Scientist: The target is small ribosomal subunit protein uS7c (rps7) from Euglena longa: MSTRKLQKRKILPNDSIYNSLLVSQTINKILSKGKKNIARYIFYKSMQNIEKIKNENPLDIFKKAVDNATPSIELRTQKRKKGQISKISIKTKLERRNKIALKFIINSAKKRSEKNIIQKLQGEILDAYNNTGAAVQKKEEIEKSKSPVNNNKKFISKNKKSKNKKQKKRLKRKKNIY

The starting antibody Fv, numbered sequentially along its heavy (H:) and light (L:) chains, is: VH: QITLKESGPTLVKPTQTLTLTCTVSGFSLIGYAVHWIRQPPGKALEWLGVIYYSDNTDYNAAFMSRLTITKDNSKNQVVLTMNNMDPVDTATYYCARDNYDFRGYGMDVWGQGTLVTVSS VL: DIQMTQSPSSLSASVGDRVTITCKASQDISNYVAWYQQKPGKAPKLLIYAASSLQSGVPDRFSGSGYGTDFTFTISSLQPEDIATYFCQQYDAFPYTFGQGTKLEIK

Predicted complex (target, then binder):
């Protein structure tokens, strides 16, 4: 092993259970100190528990959770000549946007009060699936911090949050048929 | 069999609003993103926008002031609405699915397309 | 927007020939390139994604390579049914953008 691979030049292989790049990326974000088997166990067990609770395809649930936590813009810190610090909104490459959502979900899960990391992660995923929870709150904070040149789609996203709350209440009353 | 089919008017007058419906079969809109793309006669394809699992959308900035994509998962339908049509908007319009689980994998199944002509 | 510059614009080759088409992105797009085949009056068909990954059901005479800005699509042994227009597409950033296409004809 004389040469290292550049992570920026290769997409990770899909995970072996769901055949999903999203899952592989998530496991890598959970990964701590080279304990890849532990990170896989945490994620797959969280997904199994979600399946038991929702009786739905847990990958579809996770995709929607990640989508709900994905911002359309990114704030970047810009230092001006007079020593002022300001934030500007920029459009982000698609890979970067999804990585931000994964960071929000994982970091928010770690701050939860459940007994273990598996229960913390499943709880945050289910909250994000319902368009609520700390990860979604972080996404919403970014969406509200628009520049004067932001497009009118931010207004549409605000309306979608209100409508999604209504859908979540209806879903809580009835089993998901789709 | 996985299919997408575009339907709607084939002739639209300038300034009118175009509404196209993409009806899908053989897969669930919950699990896939759906894109709208058009091809003007003799020209390259133009990406219009995408709708995700959660009804979130992204639009091409060139069209976003007059473009709306919505969906109804229970009807297996994705709807494109495009205001203020002009003769330059004459094109074949496609919907296409994408297994967008972290990022796209290319658009793996396309509808057959529908030609929309904009003229008086 | 990311421009995808494709060459050549047209190409004539004989059955059995190796065919190569190139695509250059105006900025680094990693490996986020797809290649499509489009026959007259038909929808595009996905052949290659992630620059080099073969879509399910696509013959292995089709291949792709590249990373960053320079991408290559190859048909190792041209068949009569490969007459079509081929184009690249980037999916690193919105808006997705497409090459202008290469019309492939048999001599």

Colleague: Structures and outcomes alike are computed predictions, not laboratory measurements.

Scientist: What does L:A93V do? That CDR-L3 alanine only grazes the target's Leu94.

Colleague: Predicted binding is about the same, so the start remains the incumbent. Valine rests against the target's Lys93, apparently to little benefit.

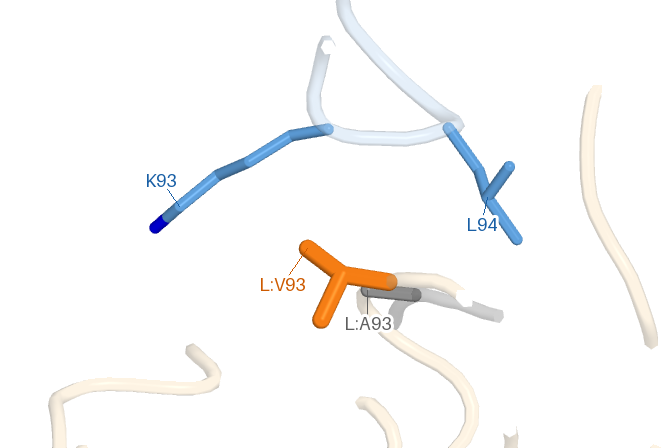
L:A93V beside Lys93 and Leu94, with the old side chain gray, the new one orange and target residues blue. The close-ups each come from a single predicted structure, whose polar contacts are dashed; only those that persist from model to model count as bonds in the text.

Scientist: And H:F102V? This CDR-H3 phenylalanine lies against the target's Leu21, Leu22, Gln25, Glu95, Asn98, Lys99 and Leu102.

Colleague: A predicted loss. Valine no longer reaches Asn98, Lys99 or Leu102, and the backbone hydrogen bond to Asn98 goes. It is probably too small to span these helices.

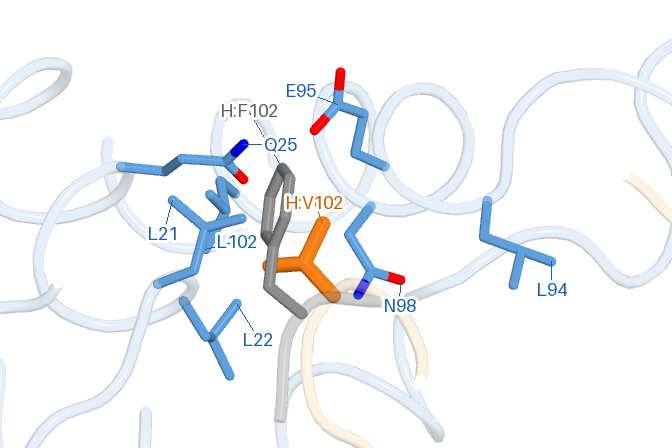
H:F102V among target residues including Leu21, Leu22, Asn98 and Leu102.

Scientist: What about L:A93N, back at the alanine skimming Leu94?

Colleague: Predicted affinity increases, making this mutant the incumbent. Asparagine only brushes Lys93 and Leu94, while the pose shifts and some contacts elsewhere disappear. The contacts don't explain the gain.

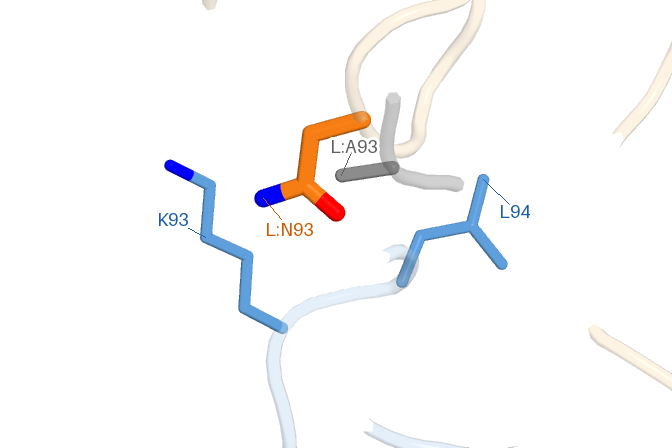
L:A93N beside the target's Lys93 and Leu94.

Scientist: How does H:D101N fare? This CDR-H3 aspartate hydrogen-bonds to the target's Ser20 and the backbone of Leu21 and Leu22, and touches Lys63.

Colleague: Predicted binding is far weaker, and the mutant cannot be placed reliably. Backbone amides and a nearby lysine suit a carboxylate, so losing the charge may be the cause.

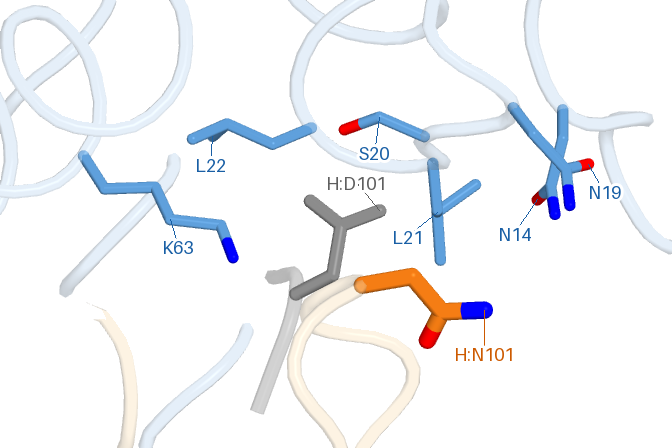
H:D101N near the target's Ser20, Leu21, Leu22 and Lys63.

Scientist: And H:S54V, in CDR-H2? Serine hydrogen-bonds to the target's Asp67 through both side chain and backbone.

Colleague: It scores far below the incumbent, leaving no trustworthy pose. Valine lacks the hydroxyl, and its branch may crowd the aspartate.

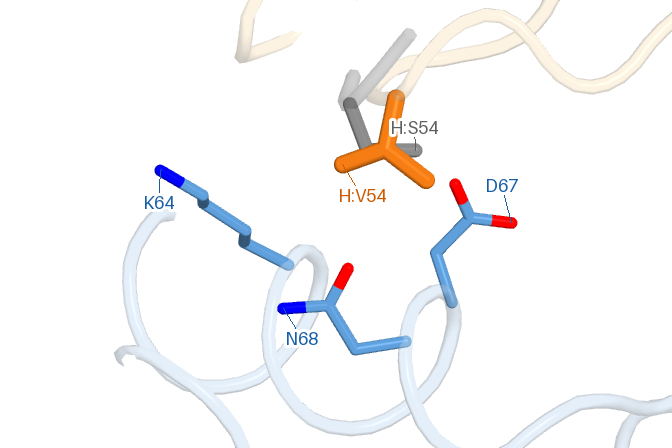
H:S54V beside the target's Lys64, Asp67 and Asn68.

Scientist: H:A33Y changes a CDR-H1 alanine with no consistent target contact. What happens?

Colleague: A predicted gain, and a new incumbent. Tyrosine hydrogen-bonds to Asp67 and lies against Leu94. As the pose shifts, H:Tyr52 also meets Leu94, and H:Asp58 forms a salt bridge with Lys91. Tyrosine probably fills empty space, offering its ring to the leucine and its hydroxyl to the acid.

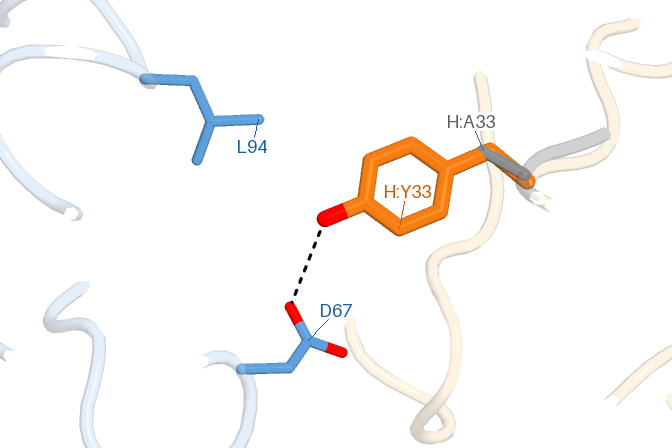
H:A33Y with the target's Asp67 and Leu94.

Scientist: What about H:N99F + H:F102Q in CDR-H3? The asparagine hardly reaches Lys63, while the phenylalanine covers the patch around Leu21 and Leu22.

Colleague: Predicted affinity decreases sharply. H:Phe99 still hardly reaches Lys63. H:Gln102 hydrogen-bonds to Gln25 but gives up Glu95 and Lys99, and the shifted pose takes H:Tyr33 and H:Tyr52 off Leu94. A polar amide may suit the leucines poorly, though neither change is isolated.

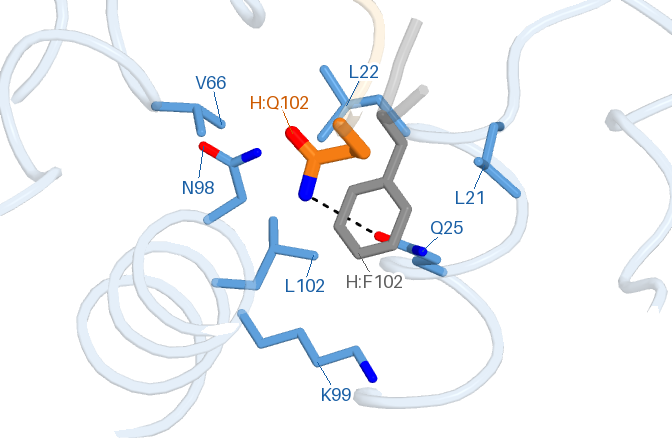
H:F102Q among target residues including Leu21, Leu22, Gln25 and Asn98.

Scientist: And L:N31I + L:D92W? The CDR-L1 asparagine brushes the target's Ile11, and the CDR-L3 aspartate forms a salt bridge with Lys93.

Colleague: This mutant is expected to be a weaker binder. Isoleucine settles against Ile11 and tryptophan against Glu95, but the salt bridge goes, and H:Tyr33 and H:Tyr52 leave Leu94. Those losses may outweigh the new packing; either change could be responsible.

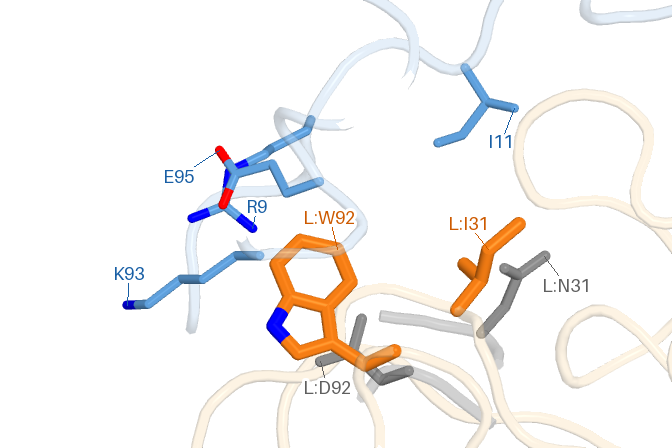
L:N31I + L:D92W with the target's Arg9, Ile11, Lys93 and Glu95.

Scientist: How about H:I30S + H:N99Y? The CDR-H1 isoleucine rests on the target's Asp60, and the asparagine skims Lys63.

Colleague: The pair scores slightly above the incumbent and replaces it. Serine only grazes Asp60, as tyrosine does Lys63, and hydrogen bonds to Asp67 and Asn98 are lost elsewhere. The contacts offer no clear explanation, and neither change earns the credit alone.

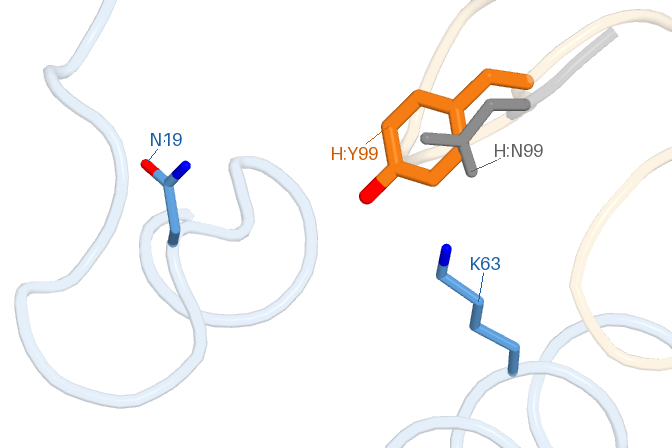
H:N99Y near the target's Asn19 and Lys63.

Scientist: What does L:P95Q do? That CDR-L3 proline makes marginal contact with the target's Lys91.

Colleague: Predicted binding is weaker. Glutamine hydrogen-bonds to the target's Asn164, but the pose shifts and H:Asp58 loses its salt bridge to Arg97. Proline may matter for holding the loop's shape.

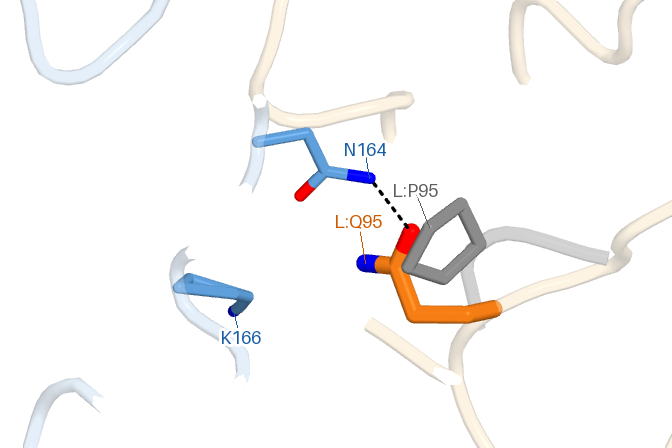
L:P95Q near the target's Asn164 and Lys166, with the old binder laid onto the new pose.

Scientist: And H:G31T, where the CDR-H1 glycine scarcely meets Asp60?

Colleague: Predicted affinity is essentially unchanged, so the incumbent stays. Threonine hydrogen-bonds to Asp60, but that bond alone seems insufficient.

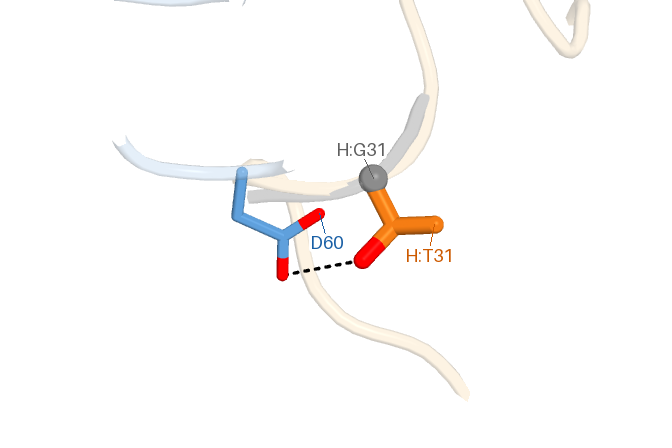
H:G31T beside the target's Asp60.

Scientist: What about H:G31Y, at the same glycine near Asp60?

Colleague: It probably scores below the incumbent. Tyrosine leans on Asp60 without hydrogen-bonding to it, and a bulky ring may be a poor partner for that charge.

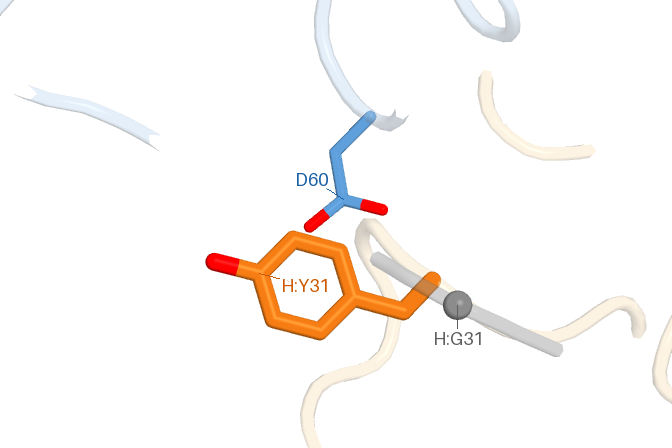
H:G31Y beside the target's Asp60.

Scientist: And H:G31S, again facing Asp60?

Colleague: A slight predicted gain, so this becomes the incumbent. Serine hydrogen-bonds to Asp60, and H:Ser30 now sits against that aspartate too. Since threonine also makes the bond, serine's edge may come from fitting without the extra methyl group.

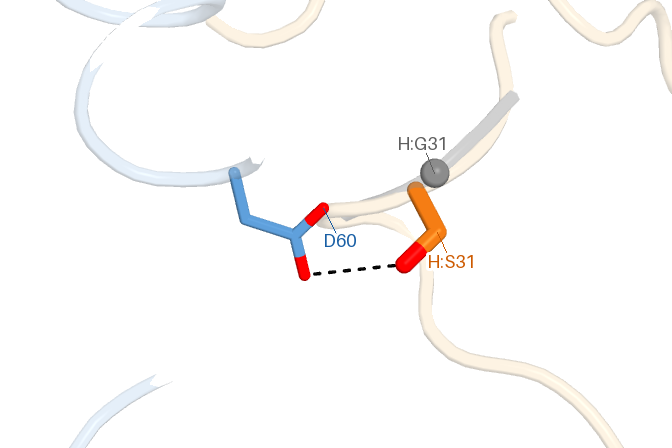
H:G31S beside the target's Asp60.

Scientist: How does H:F102D fare? The ring still touches Leu21, Leu22, Gln25, Glu95, Asn98 and Lys99.

Colleague: A large predicted loss. Aspartate hydrogen-bonds to Gln25 and touches Asn98, but abandons the leucines as the pose shifts. A short, charged side chain probably cannot cover this partly hydrophobic patch, and Glu95 may repel it.

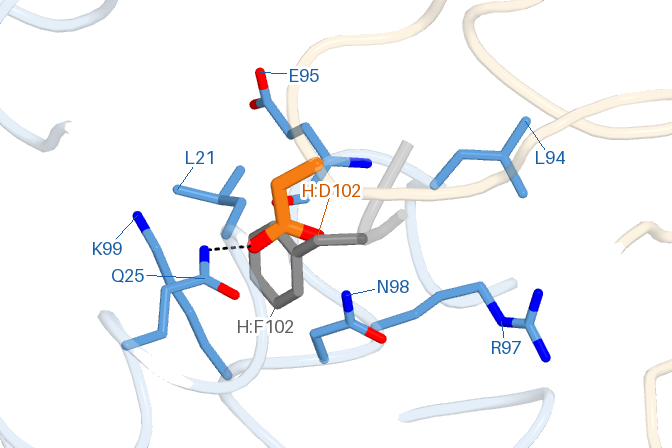
H:F102D near the target's Leu21, Gln25, Glu95 and Asn98, with the old binder laid onto the new pose.

Scientist: What about H:Y100L in CDR-H3? The tyrosine lies against Leu94, and its backbone hydrogen-bonds to Lys63.

Colleague: Predicted affinity decreases greatly. Leucine keeps neither interaction and merely brushes Lys63, while H:Tyr99 also loses its hydrogen bond to that lysine. The longer aromatic side chain may both reach Leu94 and brace the loop.

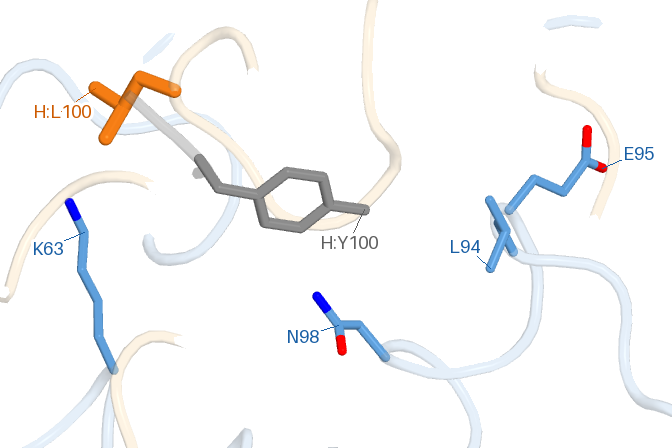
H:Y100L with the target's Lys63, Leu94, Glu95 and Asn98.

Scientist: And H:D101Y, at the aspartate bonded to Ser20 and the backbone of Leu21 and Leu22?

Colleague: It is expected to be a far weaker binder. In a shifted pose, tyrosine touches Leu22, Lys63, Val66 and Asn98, and hydrogen-bonds to Asp67 and the Lys63 backbone, but the aspartate's bonds are gone. Together with H:D101N, this suggests the site needs a compact, negatively charged group.

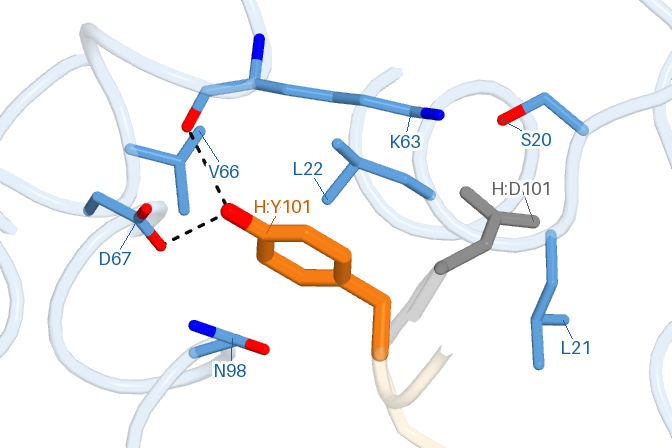
H:D101Y among target residues including Ser20, Leu22, Lys63 and Asp67.

Scientist: Which design ranks best overall?

Colleague: The one carrying H:I30S + H:G31S + H:A33Y + H:N99Y + L:A93N. Its predicted binding is far stronger than the start's, with a confidently modelled interface: VH: QITLKESGPTLVKPTQTLTLTCTVSGFSLSSYYVHWIRQPPGKALEWLGVIYYSDNTDYNAAFMSRLTITKDNSKNQVVLTMNNMDPVDTATYYCARDYYDFRGYGMDVWGQGTLVTVSS VL: DIQMTQSPSSLSASVGDRVTITCKASQDISNYVAWYQQKPGKAPKLLIYAASSLQSGVPDRFSGSGYGTDFTFTISSLQPEDIATYFCQQYDNFPYTFGQGTKLEIK

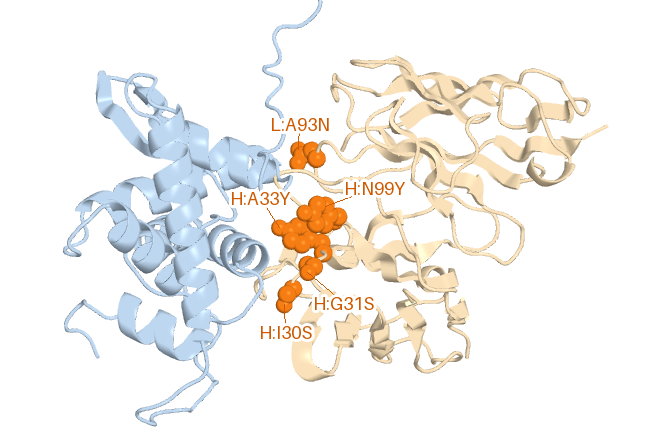
The whole final complex, with the target pale blue, the binder pale orange and side chains that differ from the start as orange spheres.

Scientist: So what does this target want from a binder?

Colleague: The predictions favor a CDR-H3 core of H:Tyr100 against the target's Leu94, H:Asp101 bonded to Ser20 and the adjoining backbone, and H:Phe102 across the patch around Leu21 and Leu22. Around the target's Asp67, they favor a small, polar H:Ser54 and an aromatic H:Tyr33 that also reaches Leu94. At the edges, they prefer H:Ser31 beside Asp60, along with L:Asn93 and L:Pro95, and the best model pairs H:Asp58 with Lys91 and Arg97, and L:Asp92 with Lys93.

They disfavor neutralizing or enlarging H:Asp101, replacing the rings of H:Tyr100 or H:Phe102 with smaller or charged groups, putting valine in place of H:Ser54, and probably adding a bulky ring at H:Ser31. New contacts seem a poor trade when they cost that core.